The target is a transcriptional regulator, or possibly one domain of it. Its site is a mostly helical surface, approached here by an antibody Fv.

Target sequence: MKPQTMEAATAARKLGIHLPAAPEEFRDRDISRTELDELTANPPEWLRTLRADGPHPRDVVSRKLGVSNSGLARGGVTEALTTAEIKALLVSTPQWLVVERATQAAVRAENARVKRRDADRAARARD

Starting Fv: VH: QVQLQESGPGLVKPSETLSLTCTVSGFSMVKFMLHWVRQAPGKGLEWLGVIVNNVYINYNTPFTSRLTISVDTSKNQFSLKLSSVTAADTAVYYCARAVYGAFQHWGQGTLVTVSS VL: EIVLTQSPDFQSVTPKEKVTITCRASQSVNKFLHWYQQKPDQSPKLLIKHASTLHSGIPSRFSGSGSGTDFTLTINSLEAEDAATYYCQQSEMFPNTFGQGTKLEIK

Folding the sequences together gives this model.
């Protein structure tokens, strides 16, 4: 079986890290599946530090802030953020962040309600 | 077309509760932000509070003990209750809908006079 | 609380002149600064949102600029219908706050 490889950007996304902040020996080459599995199982110091402190990619930032990617853009956050910057936002609570977090909470509540309704309908149909 | 209209008594006695309703149409029931703003005669605009998607409420600090904002989504109505009113609460009261923090839609306003 | 201070409080202006109104915030509001026009016995009307974006239906003689703490509303070639009180408002932080207003009169 031939080893699979992927672009460094793909590997970074799977690892949840911001590629530009990774070392050259990671970001400037293709990454094998075996190497990705090893990085996941036994993360080196640079990976542990990057996952802990950032800067984080936007999809990780939006998840940590509890907002959608579009909500992050509406708040004017276009760059990767560090853990310290994310914590500062959660402490300062700018209005855009409060609104976007509330919006996501309402969306999740409605989705959960619909999912429960559909499960109940399916259960009754079997009777 | 978003529309907002305030309604309620125009005269309230001191120490009683001011109660207003804002009837709304033309926006999503999942994503709404209703604000209350007032303007005393001859004075500037004063923000009172907001309700966001029926999950988050924020009141301006001087009003936290007296103000209640609520929503009835089934009737498309937002309510304001301000307890223990004095003559200082005489004002035109507006409901407004914000889009990304800008008040794009305003009701026509209703004057509430606090007088014996 | 973020205090917004407008300047001037009052201005009497000849038609077709350029008018500049400033709004200064006590701390940064980034671009979350909006401008309203209010005529006597009317609701406020949004003119400019997010410092510089002209709201739909507002004449192009109105413009806004600034970011952070210093903001400007400009009316190029003032018209008689522009006689009104103008307010800035910030939405960076709760509580939302308004400037004290600038009253424009037309000579």
């Amino acid at each position: 079986m031939k080893p699979q490889t992927m672009e460094a950007a793909t590997a970074a996304r799977k690892l949840g890290i911001h590629l530009p902040a990774a070392p050259e020996e990671f970001r400037d080459r293709d990454i094998s599946r075996t190497e990705l599995d090893e990085l996941t199982a036994n993360p080196p110091e640079w990976l542990r530090t990057l996952r802990a402190d950032g800067p984080h990619p936007r999809d990780v930032v939006s998840r940590k802030l509890g907002v959608s990617n579009s909500g992050l853009a509406r708040g004017g956050v276009t760059e990767a953020l560090t853990t310290a910057e994310i914590k500062a936002l959660l402490v300062s609570t700018p209005q855009w962040l409060v609104v976007e977090r509330a919006t996501q909470a309402a969306v999740r509540a409605e989705n959960a309600r619909v999912k429960r309704r559909d499960a109940d309908r399916a259960a009754r149909a079997r009777d | 077309q978003v529309q907002l209209q305030e309604s309620g008594p125009g005269l309230v006695k001191p120490s009683e509760t001011l109660s207003l309703t804002c009837t709304v149409s033309g926006f999503s029931m999942v994503k709404f932000m209703l604000h209350w703003v007032r303007q005393a005669p001859g004075k500037g605009l004063e923000w009172l509070g907001v309700i966001v998607n029926n999950v988050y409420i924020n009141y301006n600090t001087p009003f936290t003990s007296r103000l209640t904002i609520s929503v009835d989504t089934s009737k498309n109505q937002f309510s304001l209750k301000l307890s223990s009113v004095t003559a200082a609460d005489t004002a035109v009261y507006y409901c407004a809908r914000a889009v990304y923090g800008a008040f794009q839609h305003w009701g026509q306003g209703t004057l509430v006079t606090v007088s014996s | 609380e973020i205090v917004l201070t407008q300047s001037p409080d009052f201005q009497s202006v000849t038609p077709k002149e350029k008018v500049t109104i400033t709004c200064r915030a006590s701390q940064s509001v980034n671009k979350f600064l909006h401008w309203y026009q209010q005529k006597p016995d009317q609701s406020p009307k949004l003119l400019i949102k997010h410092a510089s974006t002209l709201h739909s239906g507002i004449p192009s003689r109105f413009s806004g600029s600034g970011s952070g703490t210093d903001f400007t509303l400009t009316i190029n070639s003032l018209e008689a219908e522009d006689a009104a009180t103008y307010y800035c408002q910030q939405s960076e932080m709760f509580p939302n706050t308004f400037g004290q207003g600038t009253k424009l009169e037309i000579k």

Numbering is sequential along each chain; antibody residues are marked VH or VL, and unmarked residues belong to the target. All structures and binding effects described here are computed predictions, not experimental measurements.

Problem: Round 1 makes VH G101L in CDR-H3. How does it compare with the starting design?

Solution: Predicted binding is improved. Glycine has no stable contact with the target, whereas leucine packs against Q95, W96 and V99, probably covering a largely nonpolar patch that glycine cannot reach. This variant becomes the current lead.

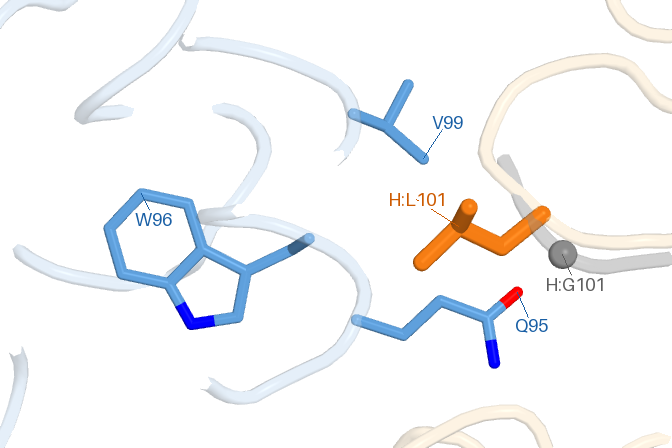
VH G101L beside Q95, W96 and V99, with the old residue in gray, the new in orange and target residues in blue. Only one of the repeated predictions is pictured each time, with dashes for its possible hydrogen bonds; the description keeps to bonds found in a majority of the models.

Problem: What does VL F32Y, in CDR-L1, do in round 2?

Solution: Predicted binding is unchanged, and the mutation is not kept. Phenylalanine lies against G75 and W96, tyrosine against W96 alone. The added hydroxyl appears to offer nothing.

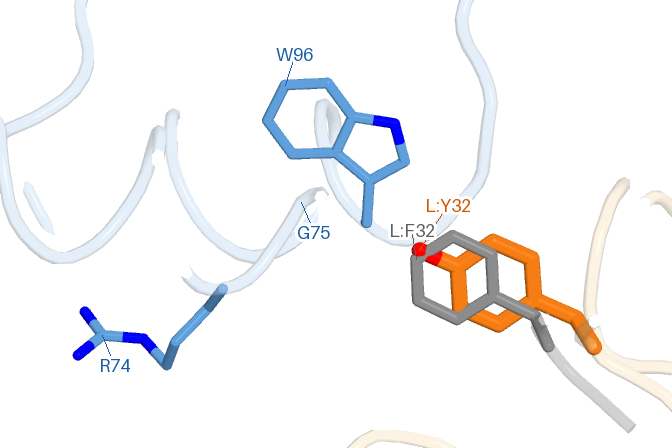
VL F32Y with target R74, G75 and W96.

Problem: Round 3 combines VH K31V + VL E92Q, in CDR-H1 and CDR-L3. What follows from removing both charges?

Solution: The pair is favored by the calculation and joins the current lead. Valine rests on T103 as lysine did, and glutamine keeps the backbone-to-backbone hydrogen bond with Q95. Elsewhere, VH V30 gains contact with E110, while VH N53 meets A106 and hydrogen-bonds to the A102 backbone. The VH loops may sit better along the helix, but neither mutation can be credited alone.

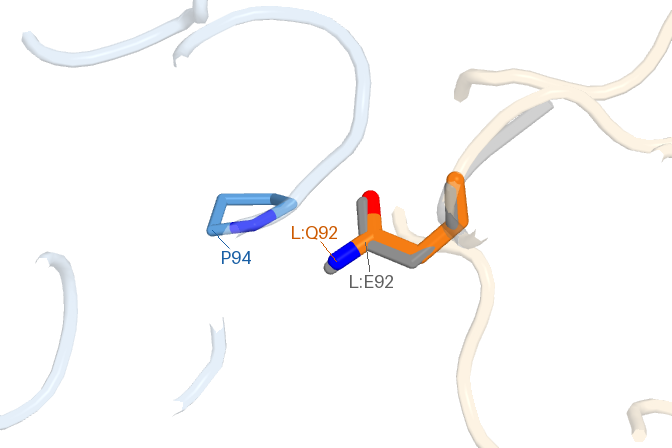
VL E92Q with target P94.

Problem: How does the polar pair VH M33N + VL F32Q fare in round 4?

Solution: It is predicted to be tolerated, without gain, so the current lead stands. In CDR-H1, asparagine only grazes V99, where methionine was packed. Glutamine gives up the ring's contacts with G75 and W96. Neither original side chain seems essential, although opposing effects could cancel.

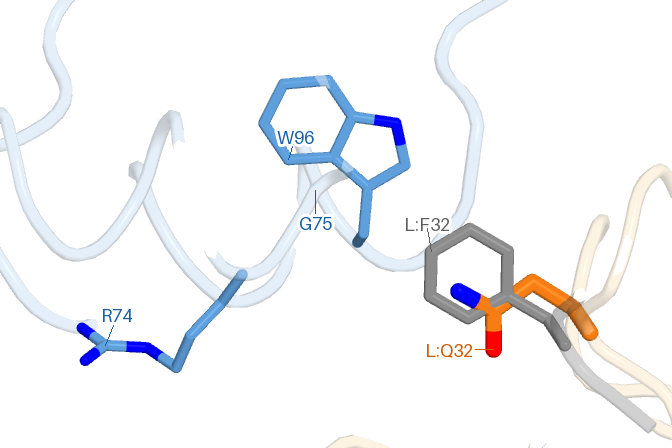
VL F32Q with target R74, G75 and W96.

Problem: Round 5 tries VH Y100Q in CDR-H3. What happens when an amide replaces the ring?

Solution: Predicted binding stays about the same, and tyrosine is retained. Both side chains lie against R74, suggesting that this contact does not require an aromatic residue.

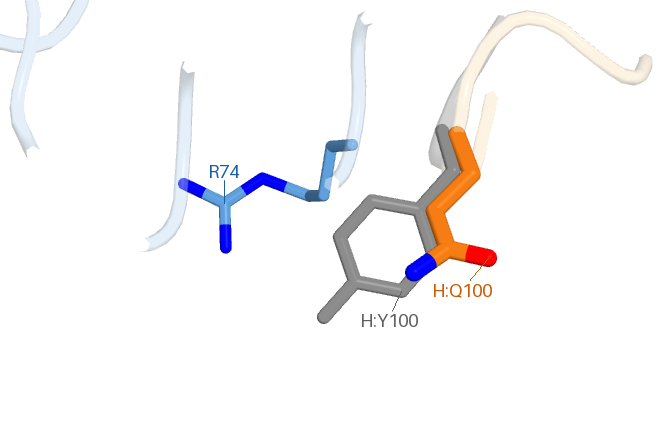
VH Y100Q with target R74.

Problem: What is the effect of VL N96D, in CDR-L3, in round 6?

Solution: The calculation has no clear preference, so asparagine stays. Aspartate is similar in shape and preserves a hydrogen bond to Q95, which may explain why its charge is accepted. VH V30 also picks up contact with A106, to no evident benefit.

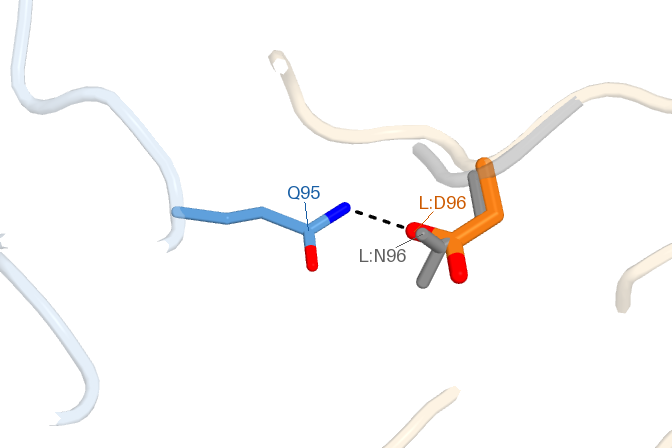
VL N96D with target Q95.

Problem: Round 7 lengthens a CDR-L1 side chain with VL N30R. What results?

Solution: Predicted binding is unchanged, as is the current lead. Asparagine has no persistent target contact, and arginine merely brushes G75 and W96, probably too lightly to matter.

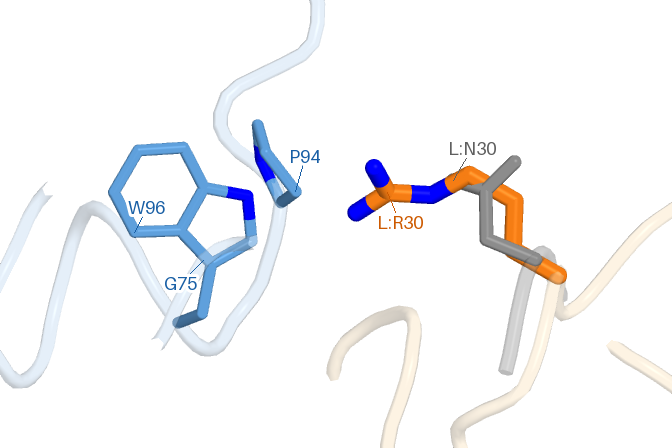
VL N30R with target G75, P94 and W96.

Problem: How does VL Q92I perform in round 8?

Solution: Isoleucine is predicted to be tolerated but is not adopted. The hydrogen bond with Q95 persists, and VL M93 adds another through its backbone. Because VL position 92 bonds through the main chain, it can plausibly carry either side chain.

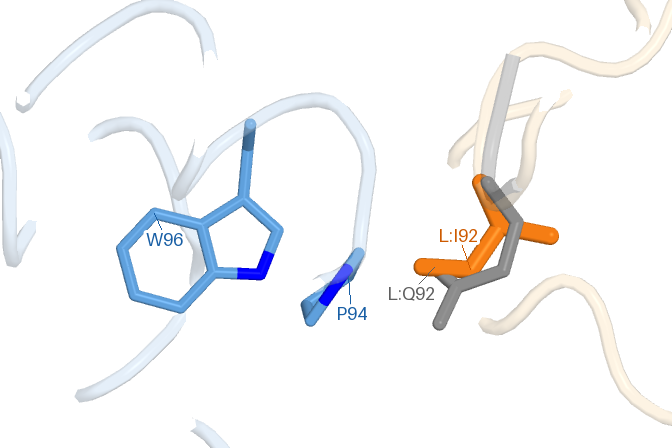
VL Q92I with target P94 and W96.

Problem: Round 9 swaps a methyl for a hydroxyl through VH V31T. How does the model respond?

Solution: Modelled binding is about level, and valine remains. Its packing against T103 gives way to glancing contacts with T103, A106 and V107. Threonine's similar branched shape may make it an adequate substitute.

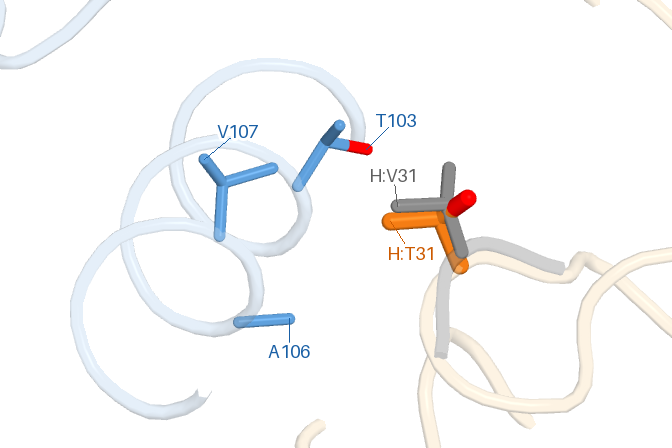
VH V31T with target T103, A106 and V107.

Problem: What comes of VH V52I, in CDR-H2, in round 10?

Solution: The mutation is neither favored nor disfavored by the calculation and is set aside. Valine sits against V99, while the larger isoleucine skims V98, V99 and A102. A backbone hydrogen bond to Q95 is lost from VL S91 and gained at VL M93, perhaps an even trade.

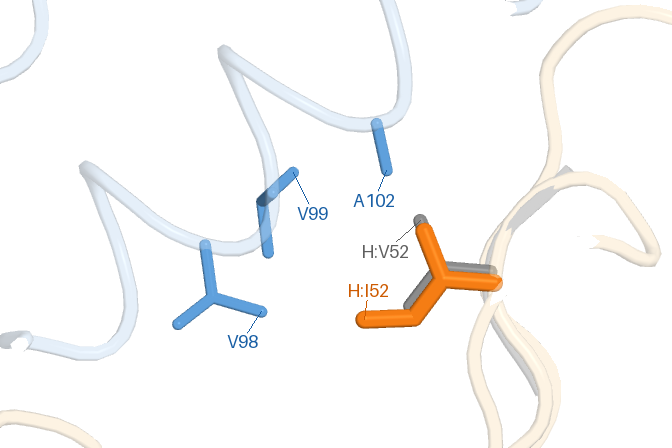
VH V52I with target V98, V99 and A102.

Problem: Round 11 makes VL F94V in CDR-L3. How does valine compare with phenylalanine here?

Solution: The variant is predicted to bind more weakly and is dropped. Phenylalanine covers Q95 and V98, but valine reaches only Q95. The contacts of VH V30 with E110 and VH V52 with V99 also disappear. The ring probably both buries nonpolar V98 and helps position the helix across the two chains.

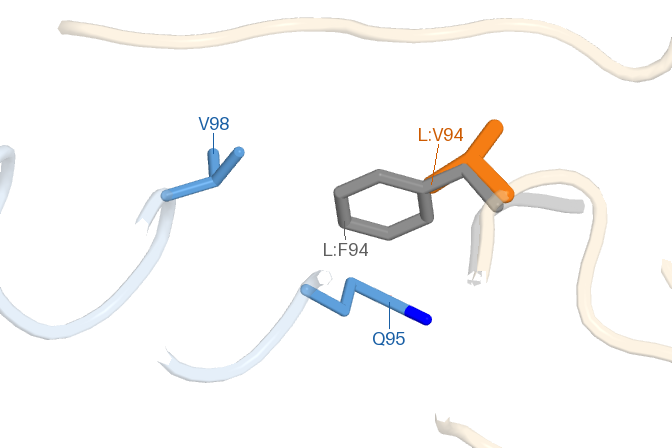
VL F94V with target Q95 and V98.

Problem: Round 12 alters both CDR3 loops with VH Y100L + VL S91H. What is the outcome?

Solution: Predicted binding is greatly reduced, and the current lead is kept. Leucine scarcely reaches R74, and histidine loses serine's backbone hydrogen bond to Q95, leaving only a faint contact. VL F32 parts from G75, although VL M93 gains contact with S92. Since VH Y100Q is tolerated, crowding by histidine near Q95 is a plausible cause, but neither mutation is tested alone.

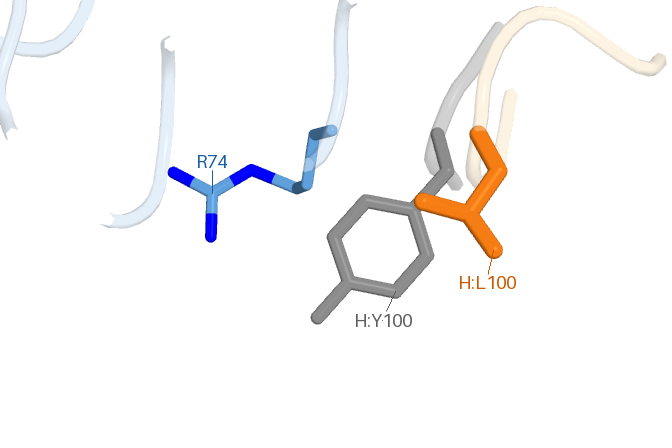
VH Y100L with target R74.

Problem: What does VH V55L, in CDR-H2, do in round 13?

Solution: It leaves predicted binding unchanged and is not carried forward. Valine contacts A102, whereas leucine lies farther along the helix, on A105 and A106. One small hydrophobic contact apparently substitutes for another.

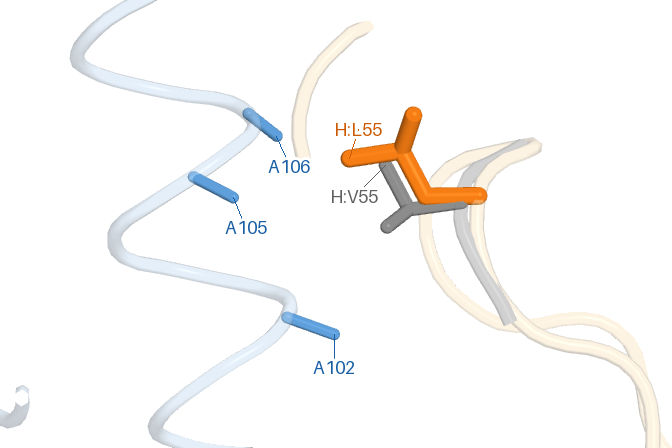
VH V55L with target A102, A105 and A106.

Problem: Round 14 introduces VH M33V. How does a shorter, branched side chain fare?

Solution: Valine is predicted to be advantageous and enters the current lead. Methionine's packing against V99 dwindles to a light touch, and VH N53 loses its hydrogen bond to the A102 backbone. These contacts do not explain the gain.

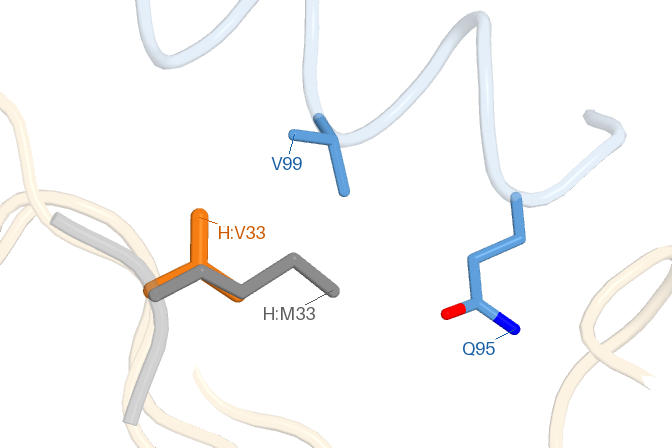
VH M33V with target Q95 and V99.

Problem: What happens with VH N53A, in CDR-H2, in round 15?

Solution: Predicted binding holds steady, and asparagine is kept. Its hydrogen bond to T103 and packing against A106 are replaced by slight contacts with A102 and A106. The bond may be worth little because water can satisfy the same groups.

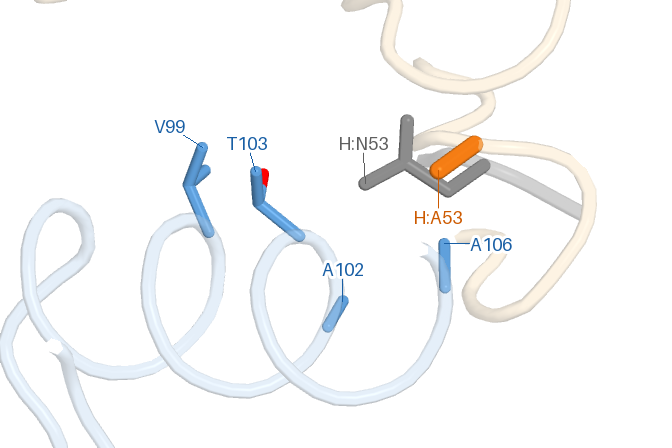
VH N53A with target V99, A102, T103 and A106.

Problem: Round 16 places a negative charge in CDR-H3 with VH Y100D. What is the result?

Solution: Aspartate is predicted to be tolerated, no more, so tyrosine stays. A salt bridge with R74 might seem likely, but the short side chain hardly reaches the arginine against which tyrosine rests.

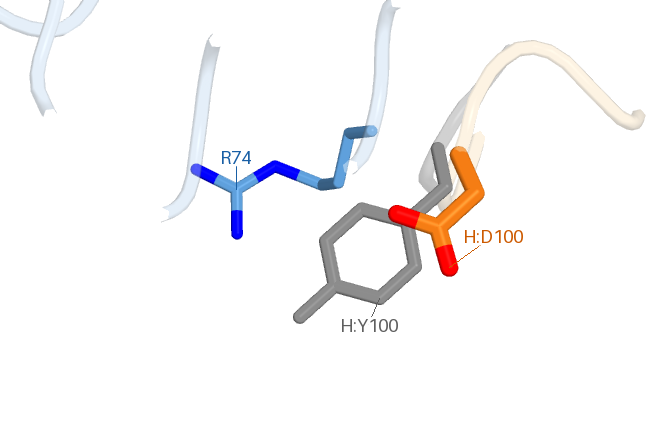
VH Y100D with target R74.

Problem: Round 17 removes a side chain altogether with VH N53G. How does that compare?

Solution: Computed binding is unchanged, and the current lead stands. Glycine loses the T103 hydrogen bond and most of the A106 contact. VH Y56 gains contact with A102 while VL M93 leaves P94. As with alanine, the asparagine side chain appears dispensable.

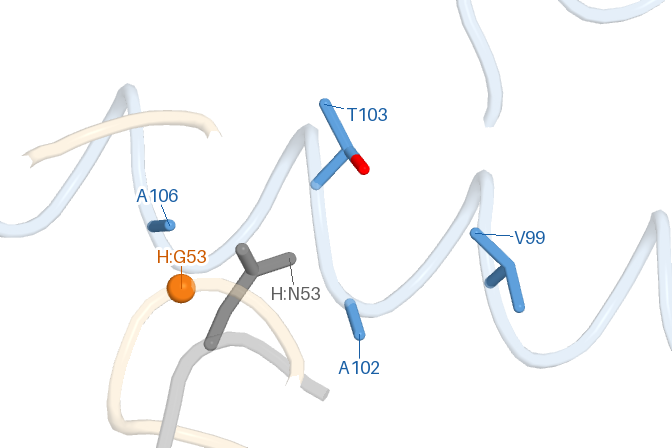
VH N53G with target V99, A102, T103 and A106.

The best design overall carries VH K31V + VH M33V + VH G101L + VL E92Q. It is predicted to bind much more tightly than the start, with a confidently modelled interface.

Final Fv: VH: QVQLQESGPGLVKPSETLSLTCTVSGFSMVVFVLHWVRQAPGKGLEWLGVIVNNVYINYNTPFTSRLTISVDTSKNQFSLKLSSVTAADTAVYYCARAVYLAFQHWGQGTLVTVSS VL: EIVLTQSPDFQSVTPKEKVTITCRASQSVNKFLHWYQQKPDQSPKLLIKHASTLHSGIPSRFSGSGSGTDFTLTINSLEAEDAATYYCQQSQMFPNTFGQGTKLEIK

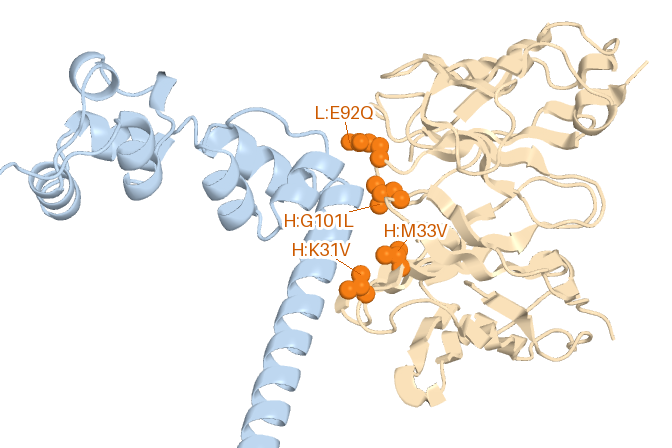
The final complex, with the target in pale blue, the Fv in pale orange and side chains that differ from the start as orange spheres.

For this target, the predictions favor hydrophobic cover over Q95, W96, V98 and V99, supplied by leucine at VH 101 and a large aromatic side chain at VL 94. Q95 is also held by hydrogen bonds from the backbones of VL 91 and VL 92 and from asparagine or aspartate at VL 96. Valine is preferred to methionine at VH 33, and the uncharged pair VH V31 and VL Q92 to the original charged one.

The calculation is more permissive at VH 53, VH 100 and VL 32, and accepts slightly larger aliphatic residues at VH 52 and VH 55 without rewarding them. It argues against shrinking VL F94 to valine, and most strongly against combining histidine at VL 91 with leucine at VH 100.